How does an antibody hold a small protein whose surface mixes oily side chains, charges and exposed backbone? Burying an oily patch releases water favorably, but burying a polar group costs energy unless it finds a partner. The target here is thioredoxin, and the binder is an antibody Fv, with its heavy (HC) and light (LC) chains each numbered sequentially.

Target sequence: MSDKIIHITDASFATEVLNASSPVLVDFWAAWCGPCKMIAPILDEVAEEYTGKLTIAKLNIDENPGTAPKYGIRGIPTLLLFKNGEVAATKVGALSKTQLKEFLDENL

Starting binder: VH: EVQLVQSGAEVKKPGSSVKVSCKASGGTFRYYSISWVRQAPGQGLEWMGGIILIFGTTNYAQKFQGRVTITADESTSTAYMELSSLRSEDTAVYYCAREHFIGFIDPDEIASWGQGTLVTVSS VL: NFMLTQPHSVSESPGKTVTISCTRSSGNIAANEVYWYQQRPGSAPTTVIYRNDERPSGVPDRFSGSIDSSSNSASLTISGLKTEDEADYYCQSNGSIERNDVFGGGTKLTVL

Computed backbone of the complex, before any changes:
Amino acid sequence: MSDKIIHITDASFATEVLNASSPVLVDFWAAWCGPCKMIAPILDEVAEEYTGKLTIAKLNIDENPGTAPKYGIRGIPTLLLFKNGEVAATKVGALSKTQLKEFLDENL
Amino acid sequence: EVQLVQSGAEVKKPGSSVKVSCKASGGTFRYYSISWVRQAPGQGLEWMGGIILIFGTTNYAQKFQGRVTITADESTSTAYMELSSLRSEDTAVYYCAREHFIGFIDPDEIASWGQGTLVTVSS
Amino acid sequence: NFMLTQPHSVSESPGKTVTISCTRSSGNIAANEVYWYQQRPGSAPTTVIYRNDERPSGVPDRFSGSIDSSSNSASLTISGLKTEDEADYYCQSNGSIERNDVFGGGTKLTVL
């Protein structure tokens, strides 16, 4: 697990995501979610490679049930890219490292 | 494969209520997001509302707010939609649909639709 | 709230290609995912495209989906048209703030 990934809560979401000075990629996940586990190591790698360009944050939806409904999250994993406090792009489901980097490069 | 089987057709009087069931098989029901969609004769699809089971939250289209109640029973893997204060305009086929599913990467588990339930509202 | 606008009808000959548009009135098409449904007369809808451009198992690869951020729209493209493709087609997307599903008005595809 990369120490570049921050673990956020319903309470910290505004401060750590909405008020962030740089783009934040938020991973909505849960421990029971197999596809979430598949992308976790990919997120660790990308967090290292995109240092200075992006912060990767993880929000556990079981422990923090209040945020996902606000953003119309219909499935997990869901990656929301926030820029200046607004959702700029969405990706649902597991993806390869190449797919994640393409998604980020197209939307950063 | 996820299959959705709905309760049978109903004929209702104006002012009454109808409750349509939608039983799911396949997959893990807790991970479902169930929408209710209706289609009046000769018309398009109209979203009524939905339930996201893992969050325990419901959302309703503004048009139906106050008349529609969506619930689910995990022990029987069944979702329900109840529409009250029925009018002739509520005559339609009512569908349940599993939307894009939480924790899903298998194309065989992509959104499926129930067979539809005809509700006829007449005097 | 937002609207999804589709052409009311389109027609094309067997073997040709048709594109059905779905334009979002507000909010960013790329910030939400688009689904496409096929409905034949007397039948329940079936999903032909999910997550903008992916096909469920059993849907032929002549069905494809795309989005265009510059026009804030999505498209369903059907190549090699067959007479069995004659159906109503609906797009669907949701709002970014709350779960608010919206269907397009539907497009009647006629294969002549």

All structures and binding effects are computed, not measured, and may be mistaken. Each step edits the best design so far, called the parent. Binder residues carry HC or LC; unlabelled residues are thioredoxin's.

Q: What does HC p.Ile102Leu do in CDR-H3?

A: Computed binding is essentially unchanged, so the parent stays. Neither design has a reliable pose from which to read contacts.

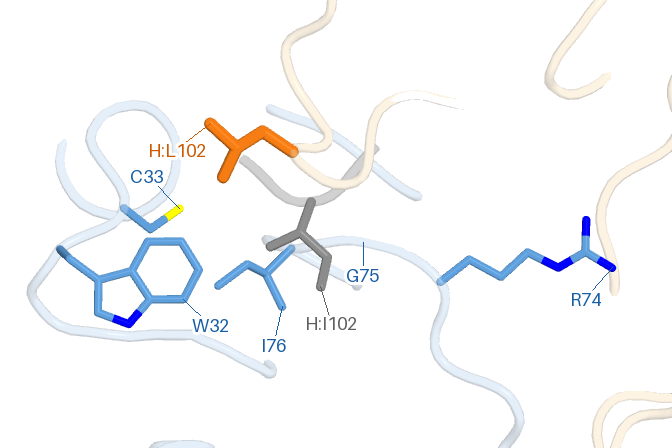
HC p.Ile102Leu is shown with the old side chain gray, the new one orange, and target residues, including Trp32 and Ile76, blue. Dashes in these pictures mark polar contacts in a single prediction; the text follows the consensus of the predictions, so the two can differ.

Q: How do HC p.Phe55Val and HC p.Thr57Ala fare together?

A: The pair ranks lower. Both CDR-H2 side chains shrink, but the docking is too uncertain to say what is lost.

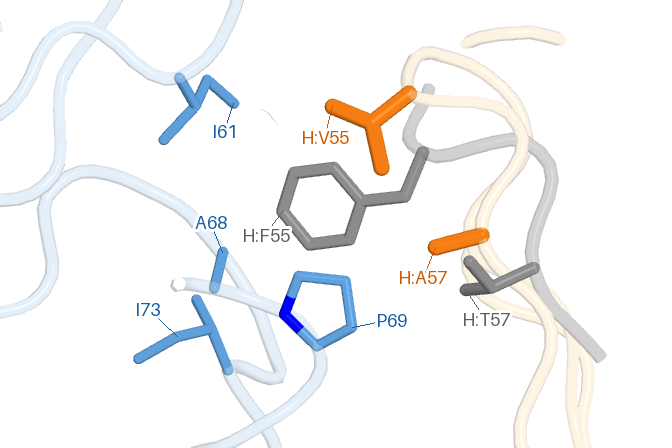
HC p.Phe55Val and HC p.Thr57Ala appear with target Ile61, Ala68, Pro69 and Ile73.

Q: What about LC p.Glu98Asp in CDR-L3?

A: It ranks about level and is not kept. The acid shortens by one carbon, and the pose remains unresolved.

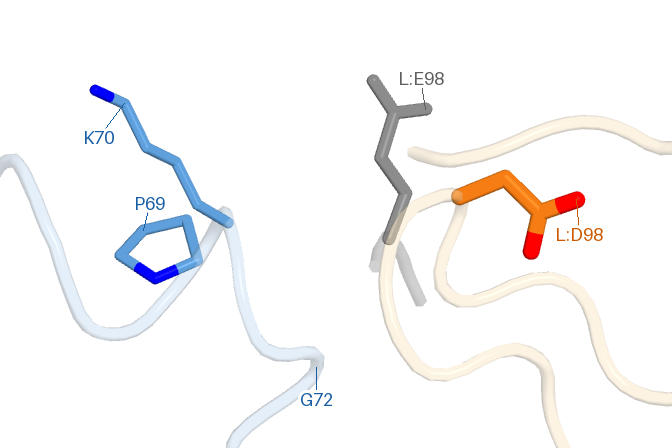
LC p.Glu98Asp appears with target Pro69, Lys70 and Gly72.

Q: What follows from HC p.Ser33Lys with LC p.Glu33Lys?

A: The calculation disfavors them. Each chain's first CDR becomes more positive, but there are no trustworthy contacts to explain the drop.

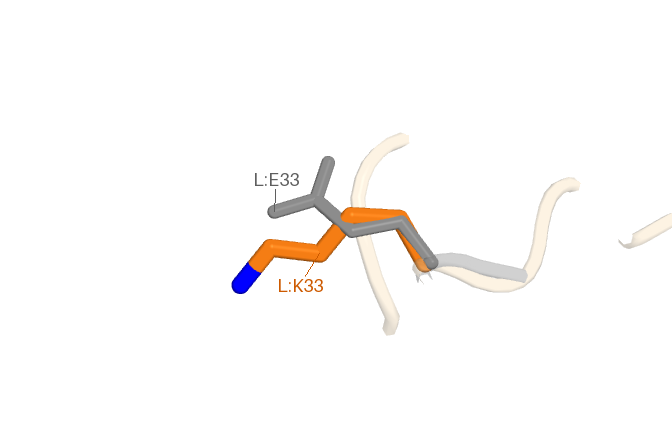
LC p.Glu33Lys is shown with the old binder laid onto the new pose and no target residue close enough to draw.

Q: How does HC p.Phe55Ile compare with the parent?

A: Computed binding goes down. Both variants lacking this ring rank lower, so it may matter, though neither offers a dependable pose.

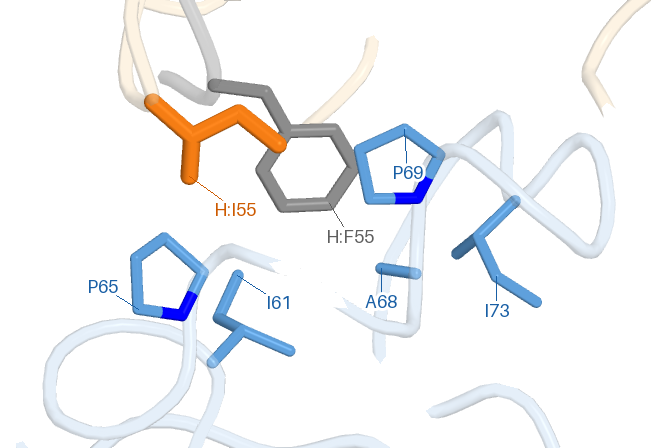
HC p.Phe55Ile appears with target residues including Ile61, Ala68 and Pro69.

Q: What happens with LC p.Ala30Arg in CDR-L1?

A: It ranks higher and becomes the parent. A credible pose emerges, with LC Arg30 resting against Ala89 and making a backbone-to-backbone hydrogen bond with Thr90. Alanine has the same backbone, so the longer side chain perhaps helps seat the loop along this target strand.

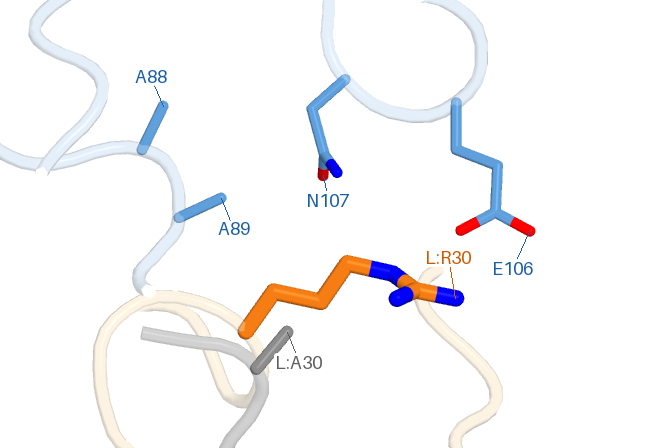
LC p.Ala30Arg appears with target Ala88, Ala89, Glu106 and Asn107.

Q: And HC p.Ser33Asn in CDR-H1?

A: Computed binding goes up sharply, and the edit is carried forward. Serine has no consistent partner, whereas asparagine hydrogen-bonds to the backbone of Arg74. The amide's extra reach is the likely reason, and it apparently outweighs HC Phe55 losing contact with Ile61.

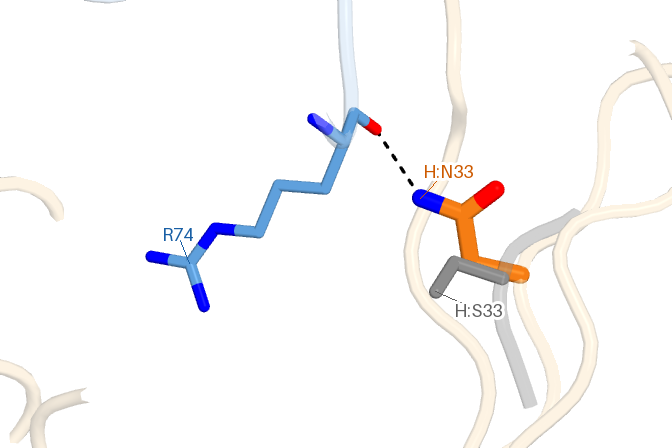
HC p.Ser33Asn appears with target Arg74.

Q: Where does LC p.Arg30Lys rank?

A: It roughly ties, so arginine stays. In this parent, LC Arg30 forms a salt bridge with Glu106. Lysine keeps the Thr90 backbone bond but trades the bridge for contact with Ala89 and a hydrogen bond to Asn107, while LC Ala31 meets Val87. The gains and the loss seem to cancel.

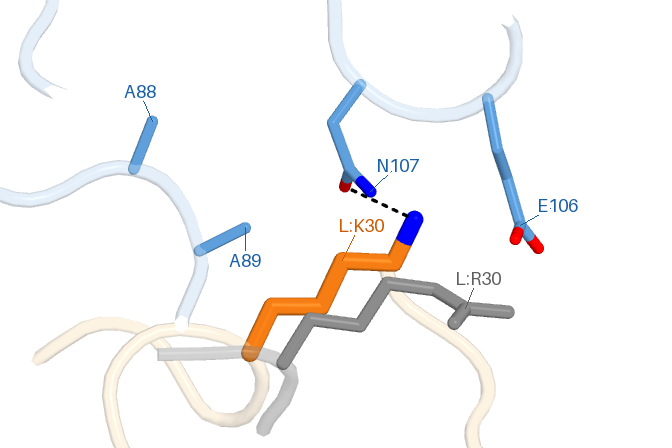
LC p.Arg30Lys appears with target Ala88, Ala89, Glu106 and Asn107.

Q: What do HC p.Phe101Leu and HC p.Ile105Pro do in CDR-H3?

A: They are expected to reduce affinity greatly. In the parent, HC Phe101 nestles among Trp32, Ile61, Arg74, Gly75 and Ile76, hydrogen-bonding backbone to backbone with Ile76, while HC Ile105 touches Ala94. The variant has no reliable pose. Leucine may underfill the site, or proline may distort the loop; this step cannot separate them.

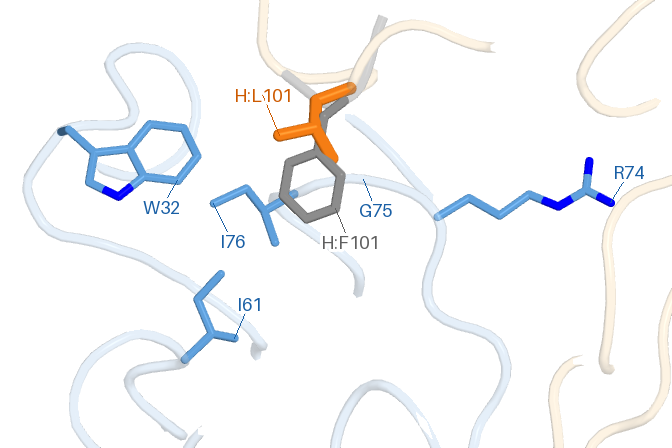
HC p.Phe101Leu appears with target Trp32, Ile61, Arg74, Gly75 and Ile76.

Q: What comes of HC p.Phe104Gly with LC p.Glu33Met?

A: The pair is favored by the calculation, and both edits enter the parent. Glycine gives up most of the ring's contact with Pro35. Glutamate touches Val92 and hydrogen-bonds to its backbone, whereas methionine lies against both Thr90 and Val92. LC Arg51 also loses its bond to the Val92 backbone. Broader nonpolar contact may repay these losses, or glycine may relax CDR-H3, but neither edit is tested alone.

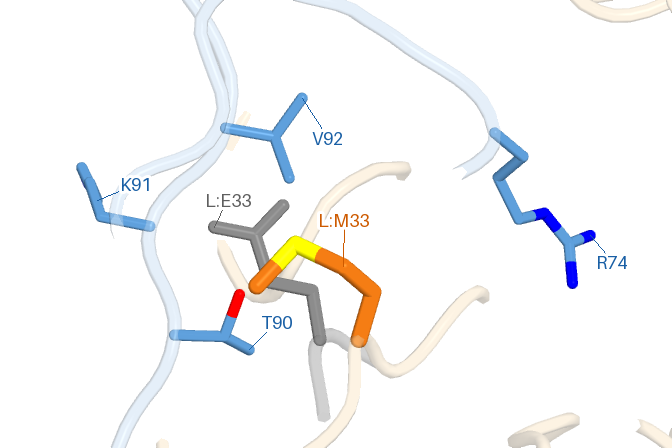
LC p.Glu33Met appears with target Arg74, Thr90, Lys91 and Val92.

Q: How does HC p.Ile102Leu behave in this parent?

A: The ranking hardly moves, and isoleucine remains. Both isomers touch Trp32, with leucine exchanging Pro35 for Cys33 and Ile76, apparently an even trade.

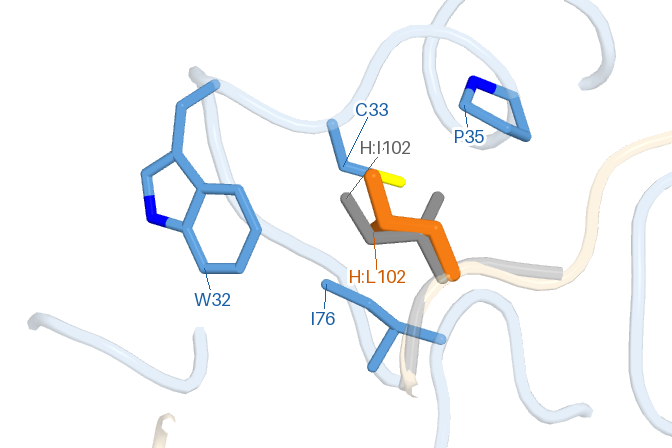
HC p.Ile102Leu appears with target Trp32, Cys33, Pro35 and Ile76.

Q: What is the effect of LC p.Met33Asp plus LC p.Ile97Leu?

A: Computed binding goes down. Aspartate only grazes Thr90 and Val92, while either residue at LC position 97, in CDR-L3, scarcely reaches Lys70. Lost methionine packing is the likelier cause, even though LC Arg99 moves clear of the similarly charged Arg74.

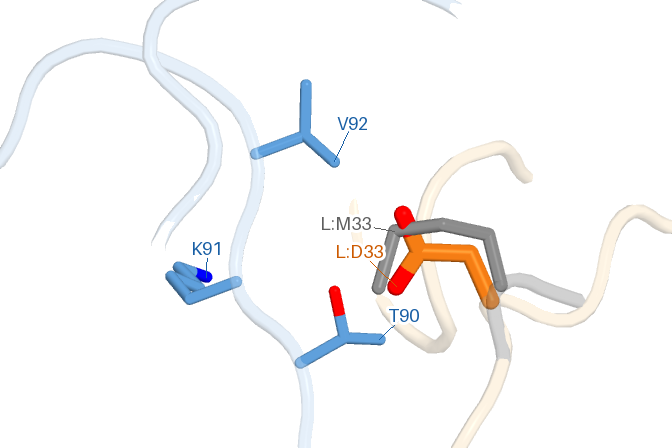
LC p.Met33Asp appears with target Thr90, Lys91 and Val92.

Q: What about HC p.Asn33Tyr with HC p.Gly103His?

A: This variant ranks lower. Tyrosine leans on Arg74 but lacks asparagine's hydrogen bond. In CDR-H3, histidine keeps glycine's backbone bond with Ile76 and adds contact with Gly75 and Val92, and LC Arg99 again leaves Arg74. The missing bond may outweigh all this, though histidine could carry its own cost.

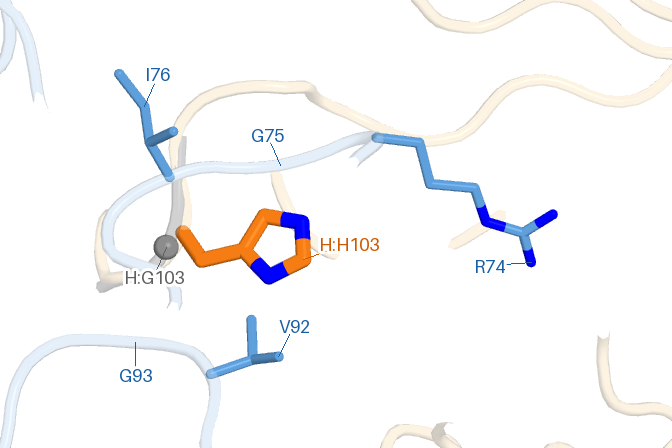
HC p.Gly103His appears with target residues including Gly75, Ile76 and Val92.

Q: How do HC p.Asn33Leu and LC p.Arg99Lys fare?

A: They are strongly disfavored by the calculation. Leucine touches Arg74 without the hydrogen bond, and HC Ile52 loses contact with Arg74. In CDR-L3, lysine escapes that residue's positive charge, settling against Pro69 and bonding to its backbone. That looks helpful, so suspicion falls on losing asparagine, although the edits are not separated.

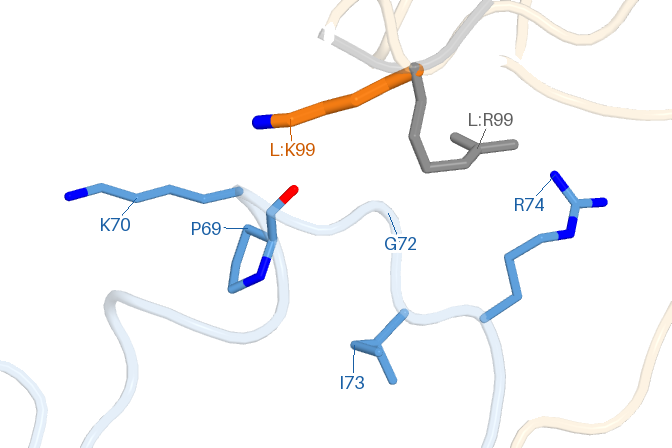
LC p.Arg99Lys appears with target residues including Pro69, Lys70 and Arg74.

Q: What does HC p.Ile54Leu do in CDR-H2?

A: It is expected to reduce affinity, so the parent stands. Both side chains lie against Trp32, and the contacts do not explain the difference.

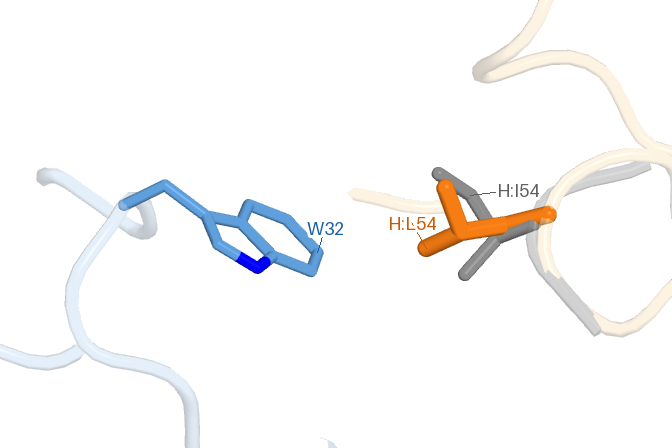
HC p.Ile54Leu appears with target Trp32.

The best design overall carries HC p.Ser33Asn, HC p.Phe104Gly, LC p.Ala30Arg and LC p.Glu33Met. It ranks far higher than the start, and its interface is confidently predicted.

Final binder: VH: EVQLVQSGAEVKKPGSSVKVSCKASGGTFRYYNISWVRQAPGQGLEWMGGIILIFGTTNYAQKFQGRVTITADESTSTAYMELSSLRSEDTAVYYCAREHFIGGIDPDEIASWGQGTLVTVSS VL: NFMLTQPHSVSESPGKTVTISCTRSSGNIRANMVYWYQQRPGSAPTTVIYRNDERPSGVPDRFSGSIDSSSNSASLTISGLKTEDEADYYCQSNGSIERNDVFGGGTKLTVL

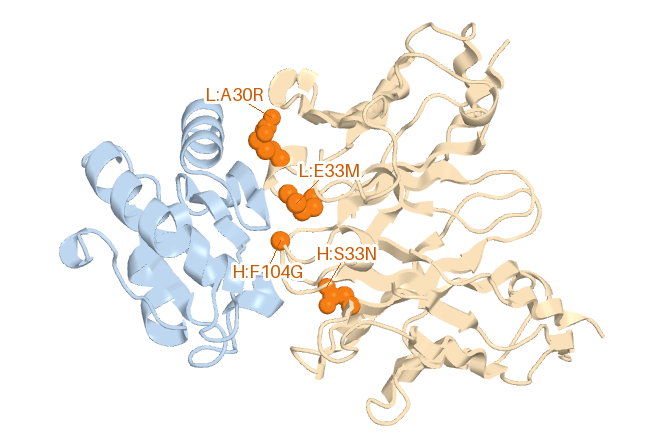
The whole final complex shows thioredoxin in pale blue and the binder in pale orange, with side chains that differ from the start as orange spheres.

What, then, does thioredoxin want from a binder? The predictions favor hydrogen bonds to its exposed backbone, surrounded by nonpolar packing. At the center, the backbones of HC Phe101 and HC Gly103 pair with Ile76, while the HC Phe101 ring joins HC Tyr31, HC Ile54 and HC Ile102 around Trp32. HC Phe55 covers Ala68 and Pro69.

The clearest single preference is a small amide at HC position 33, bonding to the backbone of Arg74, whose charge is met by HC Glu99 and LC Asp101. Along the target strand, the calculation favors a long, basic side chain at LC position 30, either arginine or lysine, and LC Met33 over Thr90 and Val92, at least alongside HC Gly104.

The predictions argue against isoleucine at HC position 55 and leucine at HC position 54. On the less certain evidence of paired edits, they also discourage bulky replacements for HC Asn33, a charge at LC position 33, and losing the HC Phe101 ring while putting proline at HC position 105.